# Shaping a minibinder against a winged helix-turn-helix domain

The starting design was a helical minibinder of 83 residues, and modelling could not place it reliably on its target, a winged helix-turn-helix domain-containing protein from Micromonospora. None of the binders described here was made or assayed; all structures and binding effects were computed.

Target sequence: MRIMPTERAAAEIRRAYGVYRAQHPEGTGWMSLATLADRLDLTHGEIETAILHLVRTDRQFTVVPESNQKMLTVADWDAAVWIGGQWKHWISWDW

Starting binder: PLSPEAREEILNMDPSDALRRLYMYFDMEPDEAALREVLEVFRELGFSGIADEGERRLAAGKESLQEIVQRIFSKAMEERRAQ

Structure prediction before any mutation:
């Protein structure tokens, strides 16, 4: 199968988040989906499916919309995922 | 409004990507003209039934533009994922 299994893609996302947090230890703990997409060799569809899986299976995982959408770039929109009737732009784990 | 170049780009995208870019363009200047343009592109993308619903809701005047956009994009995204 050429498509990465959802659980494997979810693990890739978690690892990328961990690397991001190590690089930004004094940050807010929110990672943009644009940054995530740039760091992974996954299609938008693979990321979206994995994020839907994480939302349902990982109580520490959170995905949220940007509160000020005028701050969003084209890259943010290209990476956005549609969940619960909203475009989502940021992820975090309860670290 | 959508430039001819942006419109052509959207129409050549995979439907999922097209919907995301179209939402972005609506959000830049969310007025009735932009919504009507969204509905026109929906028809070209193969979402004519959803576009008809959007026009009906717009004509009824009982919902904000954002409420209508939320409804039609939810339906289009749901239809796309079912495939």

Each candidate carried one or more swaps in the binder and was compared with the template, the best design up to that point.

## Helices 2 and 5 of the binder

The first candidate carried M24K + D27I, and the predicted outcome was a decline in binding. These swaps in helix 2 put a positive charge in place of methionine and a hydrocarbon in place of an acid. Neither design had a dependable pose, and the two effects could not be separated.

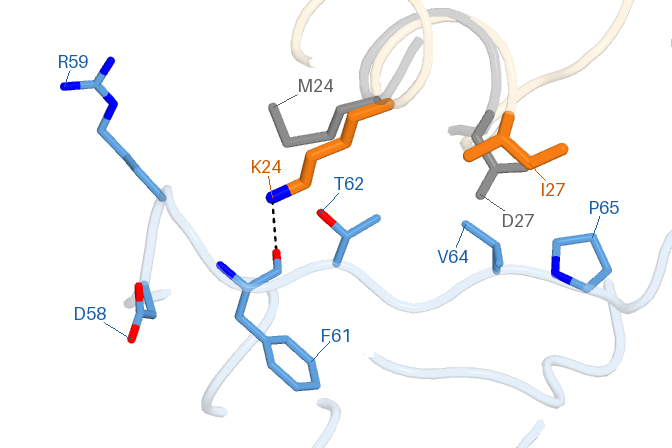
M24K + D27I near target Arg59, Phe61 and Pro65, with the old binder laid onto the new pose; old side chains are gray, new ones orange and target residues blue. Here and below, any dashes link polar atoms that lie close in one sampled model; the description keeps to bonds found in a majority of the models.

Under R20T, the modelled interface became weaker. Threonine lacks the reach and charge of the binder's Arg20, in helix 2, but with the docking unresolved no particular contact could be blamed.

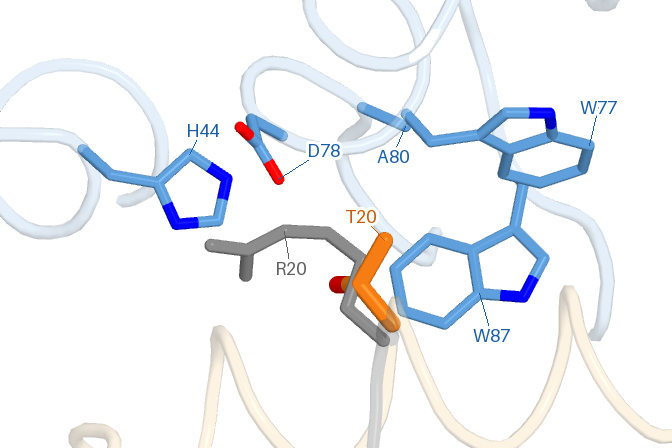
R20T beside target His44, Trp77, Asp78 and Trp87.

Given R20F, the candidate was expected to fall short of the template. The pose was again uncertain. Since both a small polar residue and a large aromatic one fared worse, arginine's long, charged side chain probably mattered here.

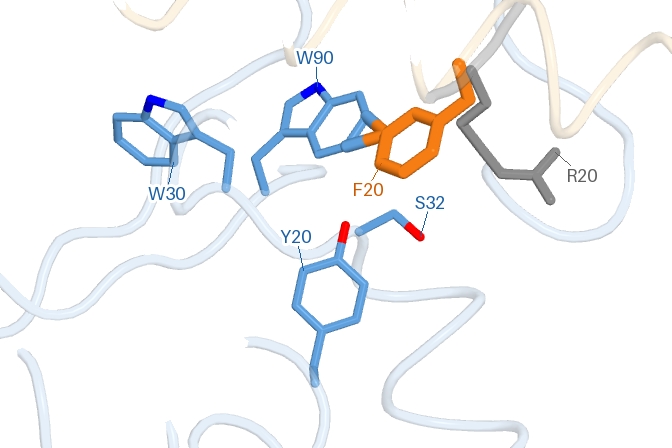
R20F near target Tyr20, Trp30 and Trp90, with the old binder overlaid on the new pose.

The swap F73H, in helix 5, brought a predicted decline. It made a hydrophobic ring smaller and more polar, though there was no trustworthy placement from which to read the cause.

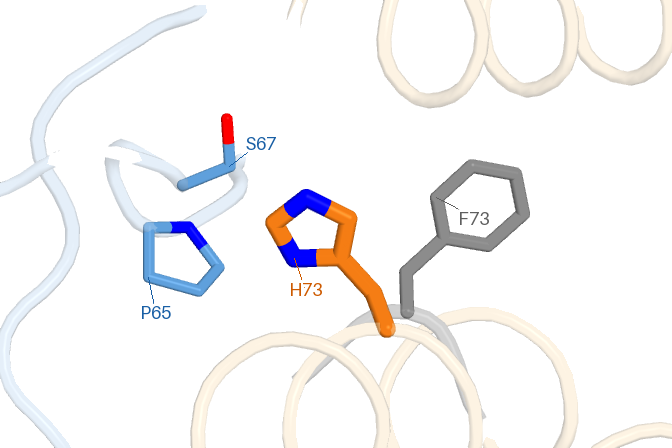
F73H near target Pro65 and Ser67, with the old binder superimposed on the new pose.

Under A18G, the computed interface was about as strong as before. Removing a methyl group from helix 2 left the binder still without a settled position.

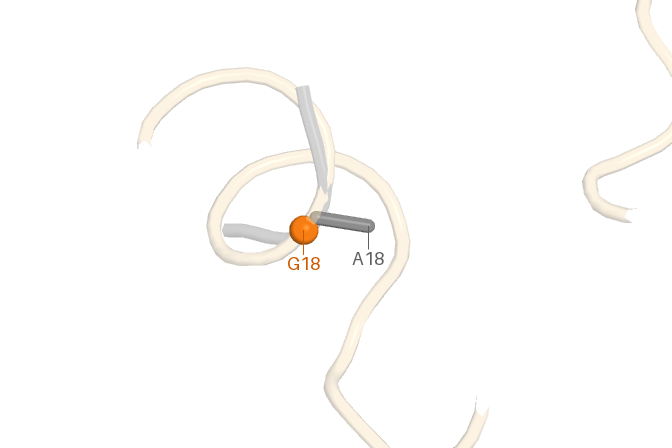
A18G, with no target residue near enough to draw.

Given D27V + S74D, the candidate was expected to surpass the template by a wide margin, and it took its place. A defined pose emerged. In helix 2, Val27 grazed the target's Gln69, Lys70 and Trp77. In helix 5, Asp74 lay against the target's strand residue Trp82 and formed a hydrogen bond to it. Valine suits a tryptophan's nonpolar surface, and aspartate is a good hydrogen-bond acceptor, but the credit belonged to the pair.

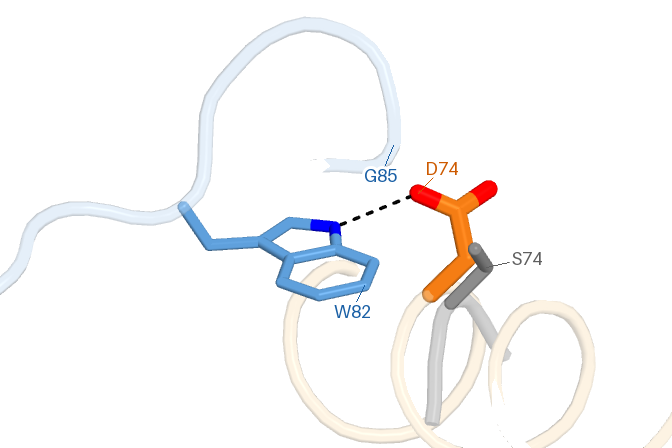
S74D with target Trp82 and Gly85.

## The edges of the interface

The next swap was E40D, and binding was predicted to be essentially unchanged. This helix 3 position kept its charge and made no lasting contact with the target in either form.

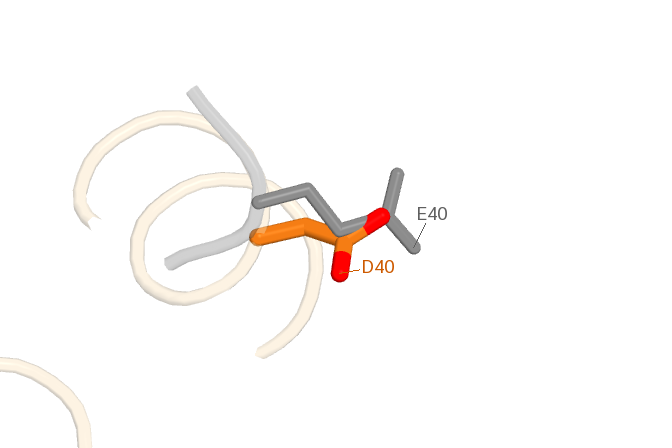
E40D, with no target residue in drawing range.

Under M24R + Q70N, the modelled interface became far weaker. The binder's Met24 had rested on target Val74 and Trp77, while its Gln70, in helix 5, had only brushed Trp82 and Gly85. After the swaps, the pose was no longer reliable. A charge forced onto a hydrophobic patch was a plausible cause, although this candidate could not establish it.

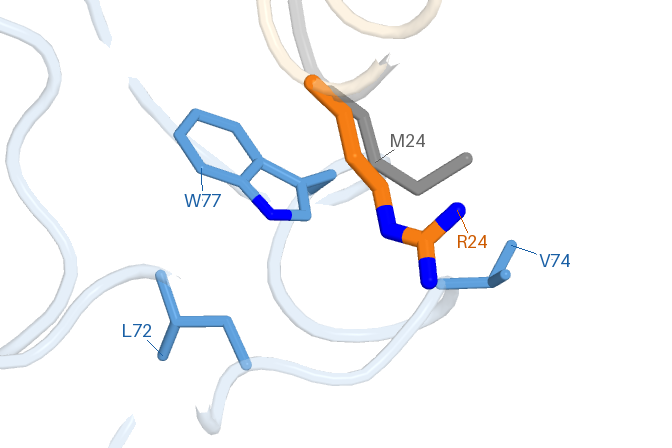
M24R beside target Leu72, Val74 and Trp77.

Given Q70N alone, the candidate was expected to outdo the template, and the swap was kept. The shorter amide skimmed target Trp82 and Gly85 just as glutamine had, so the contacts did not explain the gain. The result did point to M24R as the source of the preceding loss.

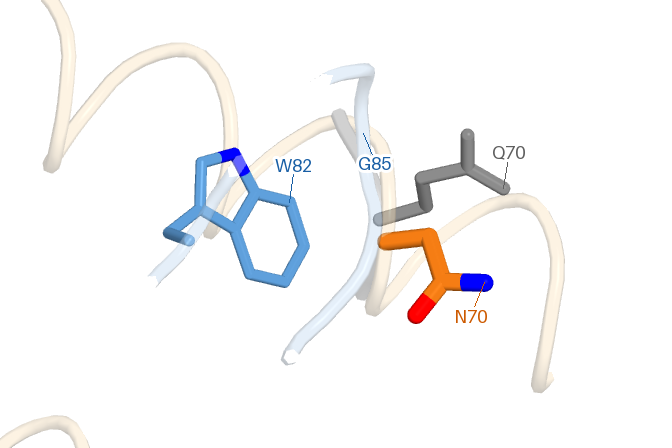
Q70N next to target Trp82 and Gly85.

With N12G + P30E, the predicted outcome was an improvement, and both swaps entered the template. Position 12, in helix 1, stayed clear of the target. In a binder loop, Pro30 had made no sustained contact, whereas Glu30 formed a salt bridge with target Lys70. The binder's Val27 also settled against Gln69. The new charge pair was the likelier contributor, though neither swap was tried alone.

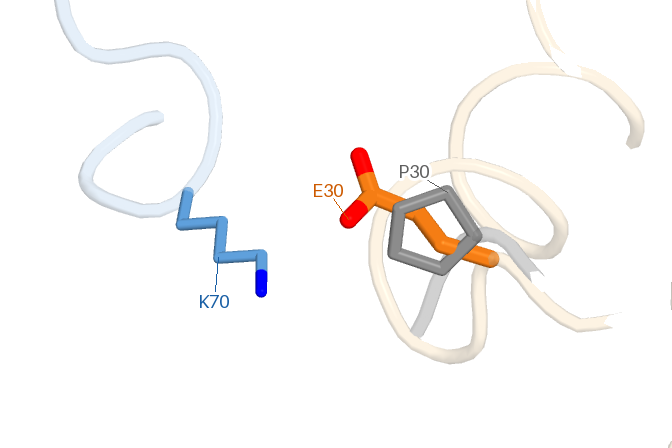
P30E with target Lys70.

## Around the target's tryptophans

Under R21Y + V27H, the computed interface became much weaker, and the binder lost its defined placement. Its Arg21, in helix 2, had leaned on target Val74 and formed a salt bridge with Asp78, while Val27 had fitted against Gln69 and Trp77. Tyrosine cannot supply that positive charge, and histidine is bulkier and more polar than valine. Either change, or both, could have been responsible.

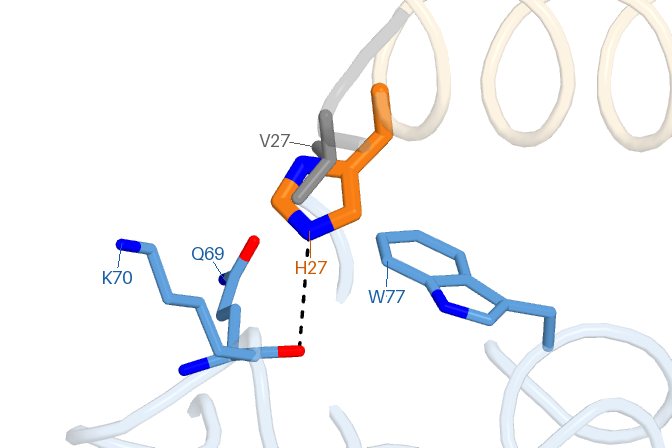
V27H among target Gln69, Lys70 and Trp77.

Given M77N, the candidate was expected to bind better than the template, which it replaced. Like methionine, the asparagine in helix 5 lay against target Trp82. The new contacts arose in helix 2, where Leu19 met target Trp87 and Val27 met Lys70. The shorter side chain may have let the whole binder seat more closely.

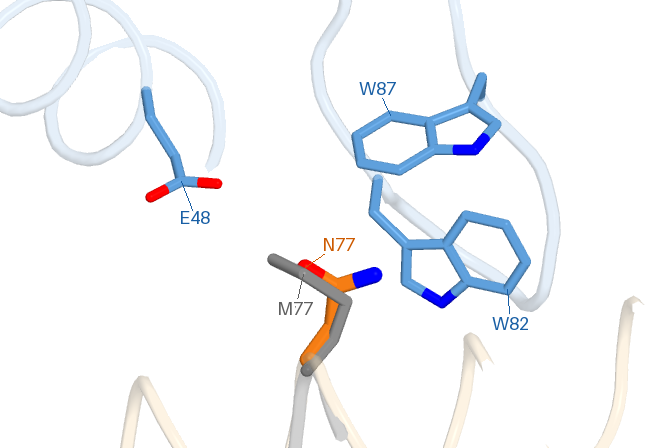
M77N with target Glu48, Trp82 and Trp87.

## Outlying positions and the face of helix 2

The swaps D31S + E37D produced no appreciable change in predicted binding, and the template was retained. Neither the loop position nor the helix 3 position engaged the target, before or after. Binder Val27 lost its contact with target Lys70, apparently at little cost.

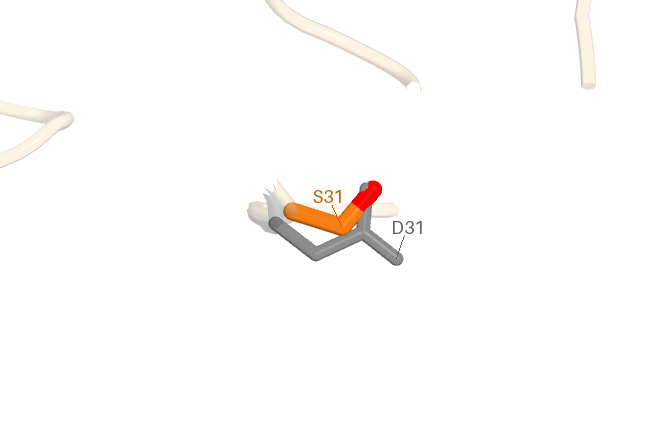
D31S, with no target residue close enough to show.

Under M24A, the modelled interface was neither clearly stronger nor clearly weaker, so Met24 stayed. Alanine still touched target Trp77 but no longer reached Val74, suggesting that the latter contact was dispensable.

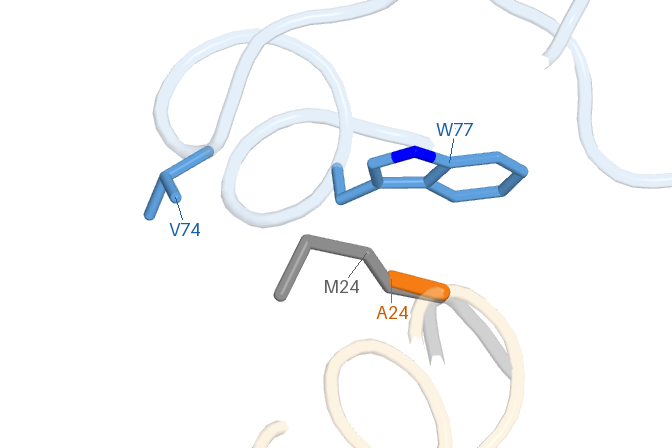
M24A facing target Val74 and Trp77.

Given L39F + E79T, the candidate was expected to roughly equal the template and was not adopted. The larger side chain in helix 3 and the uncharged one in helix 5 had no stable contact with the target, like the residues they replaced.

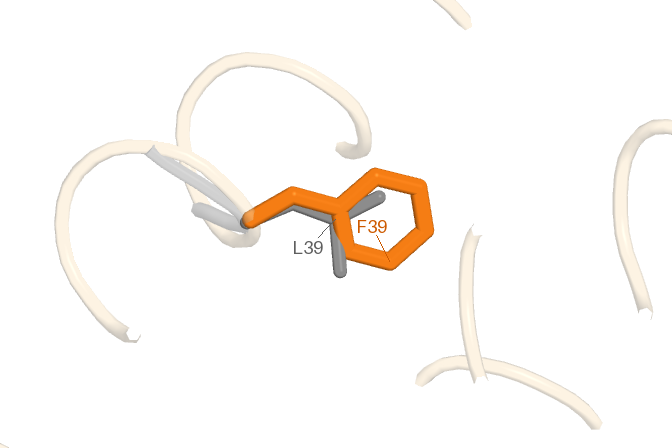
L39F, with no target residue nearby to draw.

The swap M24L brought a steep decline in predicted binding. Leucine lay against target Val74 and Trp77 as methionine had, but binder Val27 came away from Gln69 and Lys70. Its branched side chain may have shifted helix 2, whereas flexible methionine could adapt and small alanine needed little room. Hydrophobicity alone was evidently not enough.

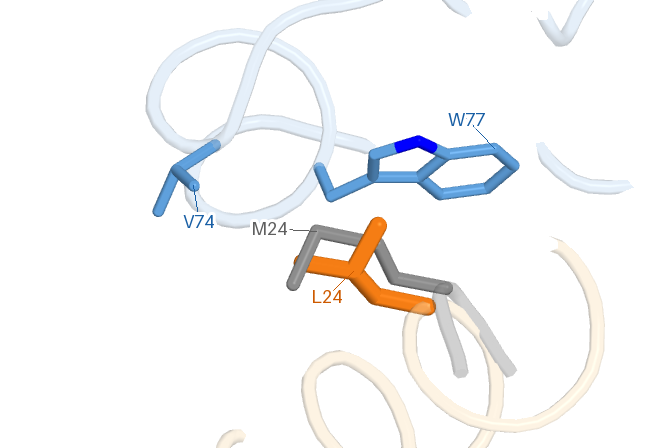
M24L against target Val74 and Trp77.

## The assembled interface

The best design was the template established by M77N. It carried N12G + D27V + P30E + Q70N + S74D + M77N, had a confidently modelled interface and was predicted to bind far better than the starting design.

Final binder: PLSPEAREEILGMDPSDALRRLYMYFVMEEDEAALREVLEVFRELGFSGIADEGERRLAAGKESLQEIVNRIFDKANEERRAQ

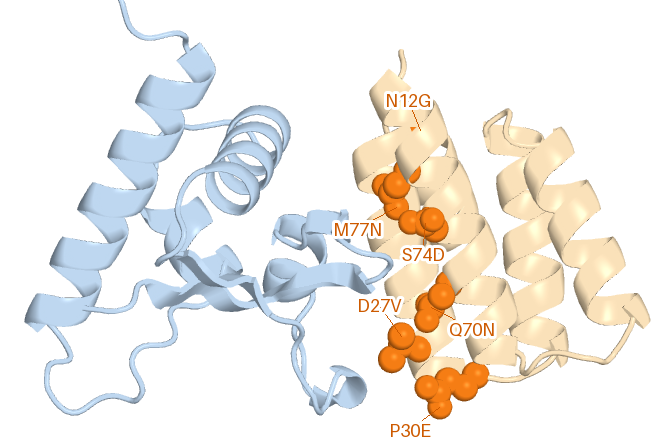
The final complex, with the target pale blue, the binder pale orange and side chains that differ from the start as orange spheres.

## What the target wants from a binder

The predictions favored nonpolar packing on the target's tryptophans, bordered by complementary charges. On binder helix 2, Tyr23, Met24 and Val27 covered target Trp77, while Leu19 and Tyr23 covered Trp87. Position 27 was well served by a compact hydrophobic residue, and position 24 by methionine or alanine. Binder Arg20 lay along both tryptophans and hydrogen-bonded to target His44 and the backbone of Trp77 and Asp78, a role suited to its length and polar tip.

On helix 5, Phe73, Asp74 and Asn77 gathered around target Trp82, combining an aromatic ring with short polar side chains. Asparagine was also preferred to glutamine at position 70. Salt bridges joined binder Arg21 to target Asp78, binder Glu30 to target Lys70, and binder Arg80 and Arg81 to target Glu48, with Arg81 also hydrogen-bonding to the Trp82 backbone. The last two arginines were never varied, so their importance rested on the modelled structure alone.

The predictions argued against threonine or phenylalanine at binder position 20, leucine or arginine at 24, histidine at 73, and the pairs M24K + D27I and R21Y + V27H. The swaps tried at positions 18, 31, 37, 39, 40 and 79 made little computed difference.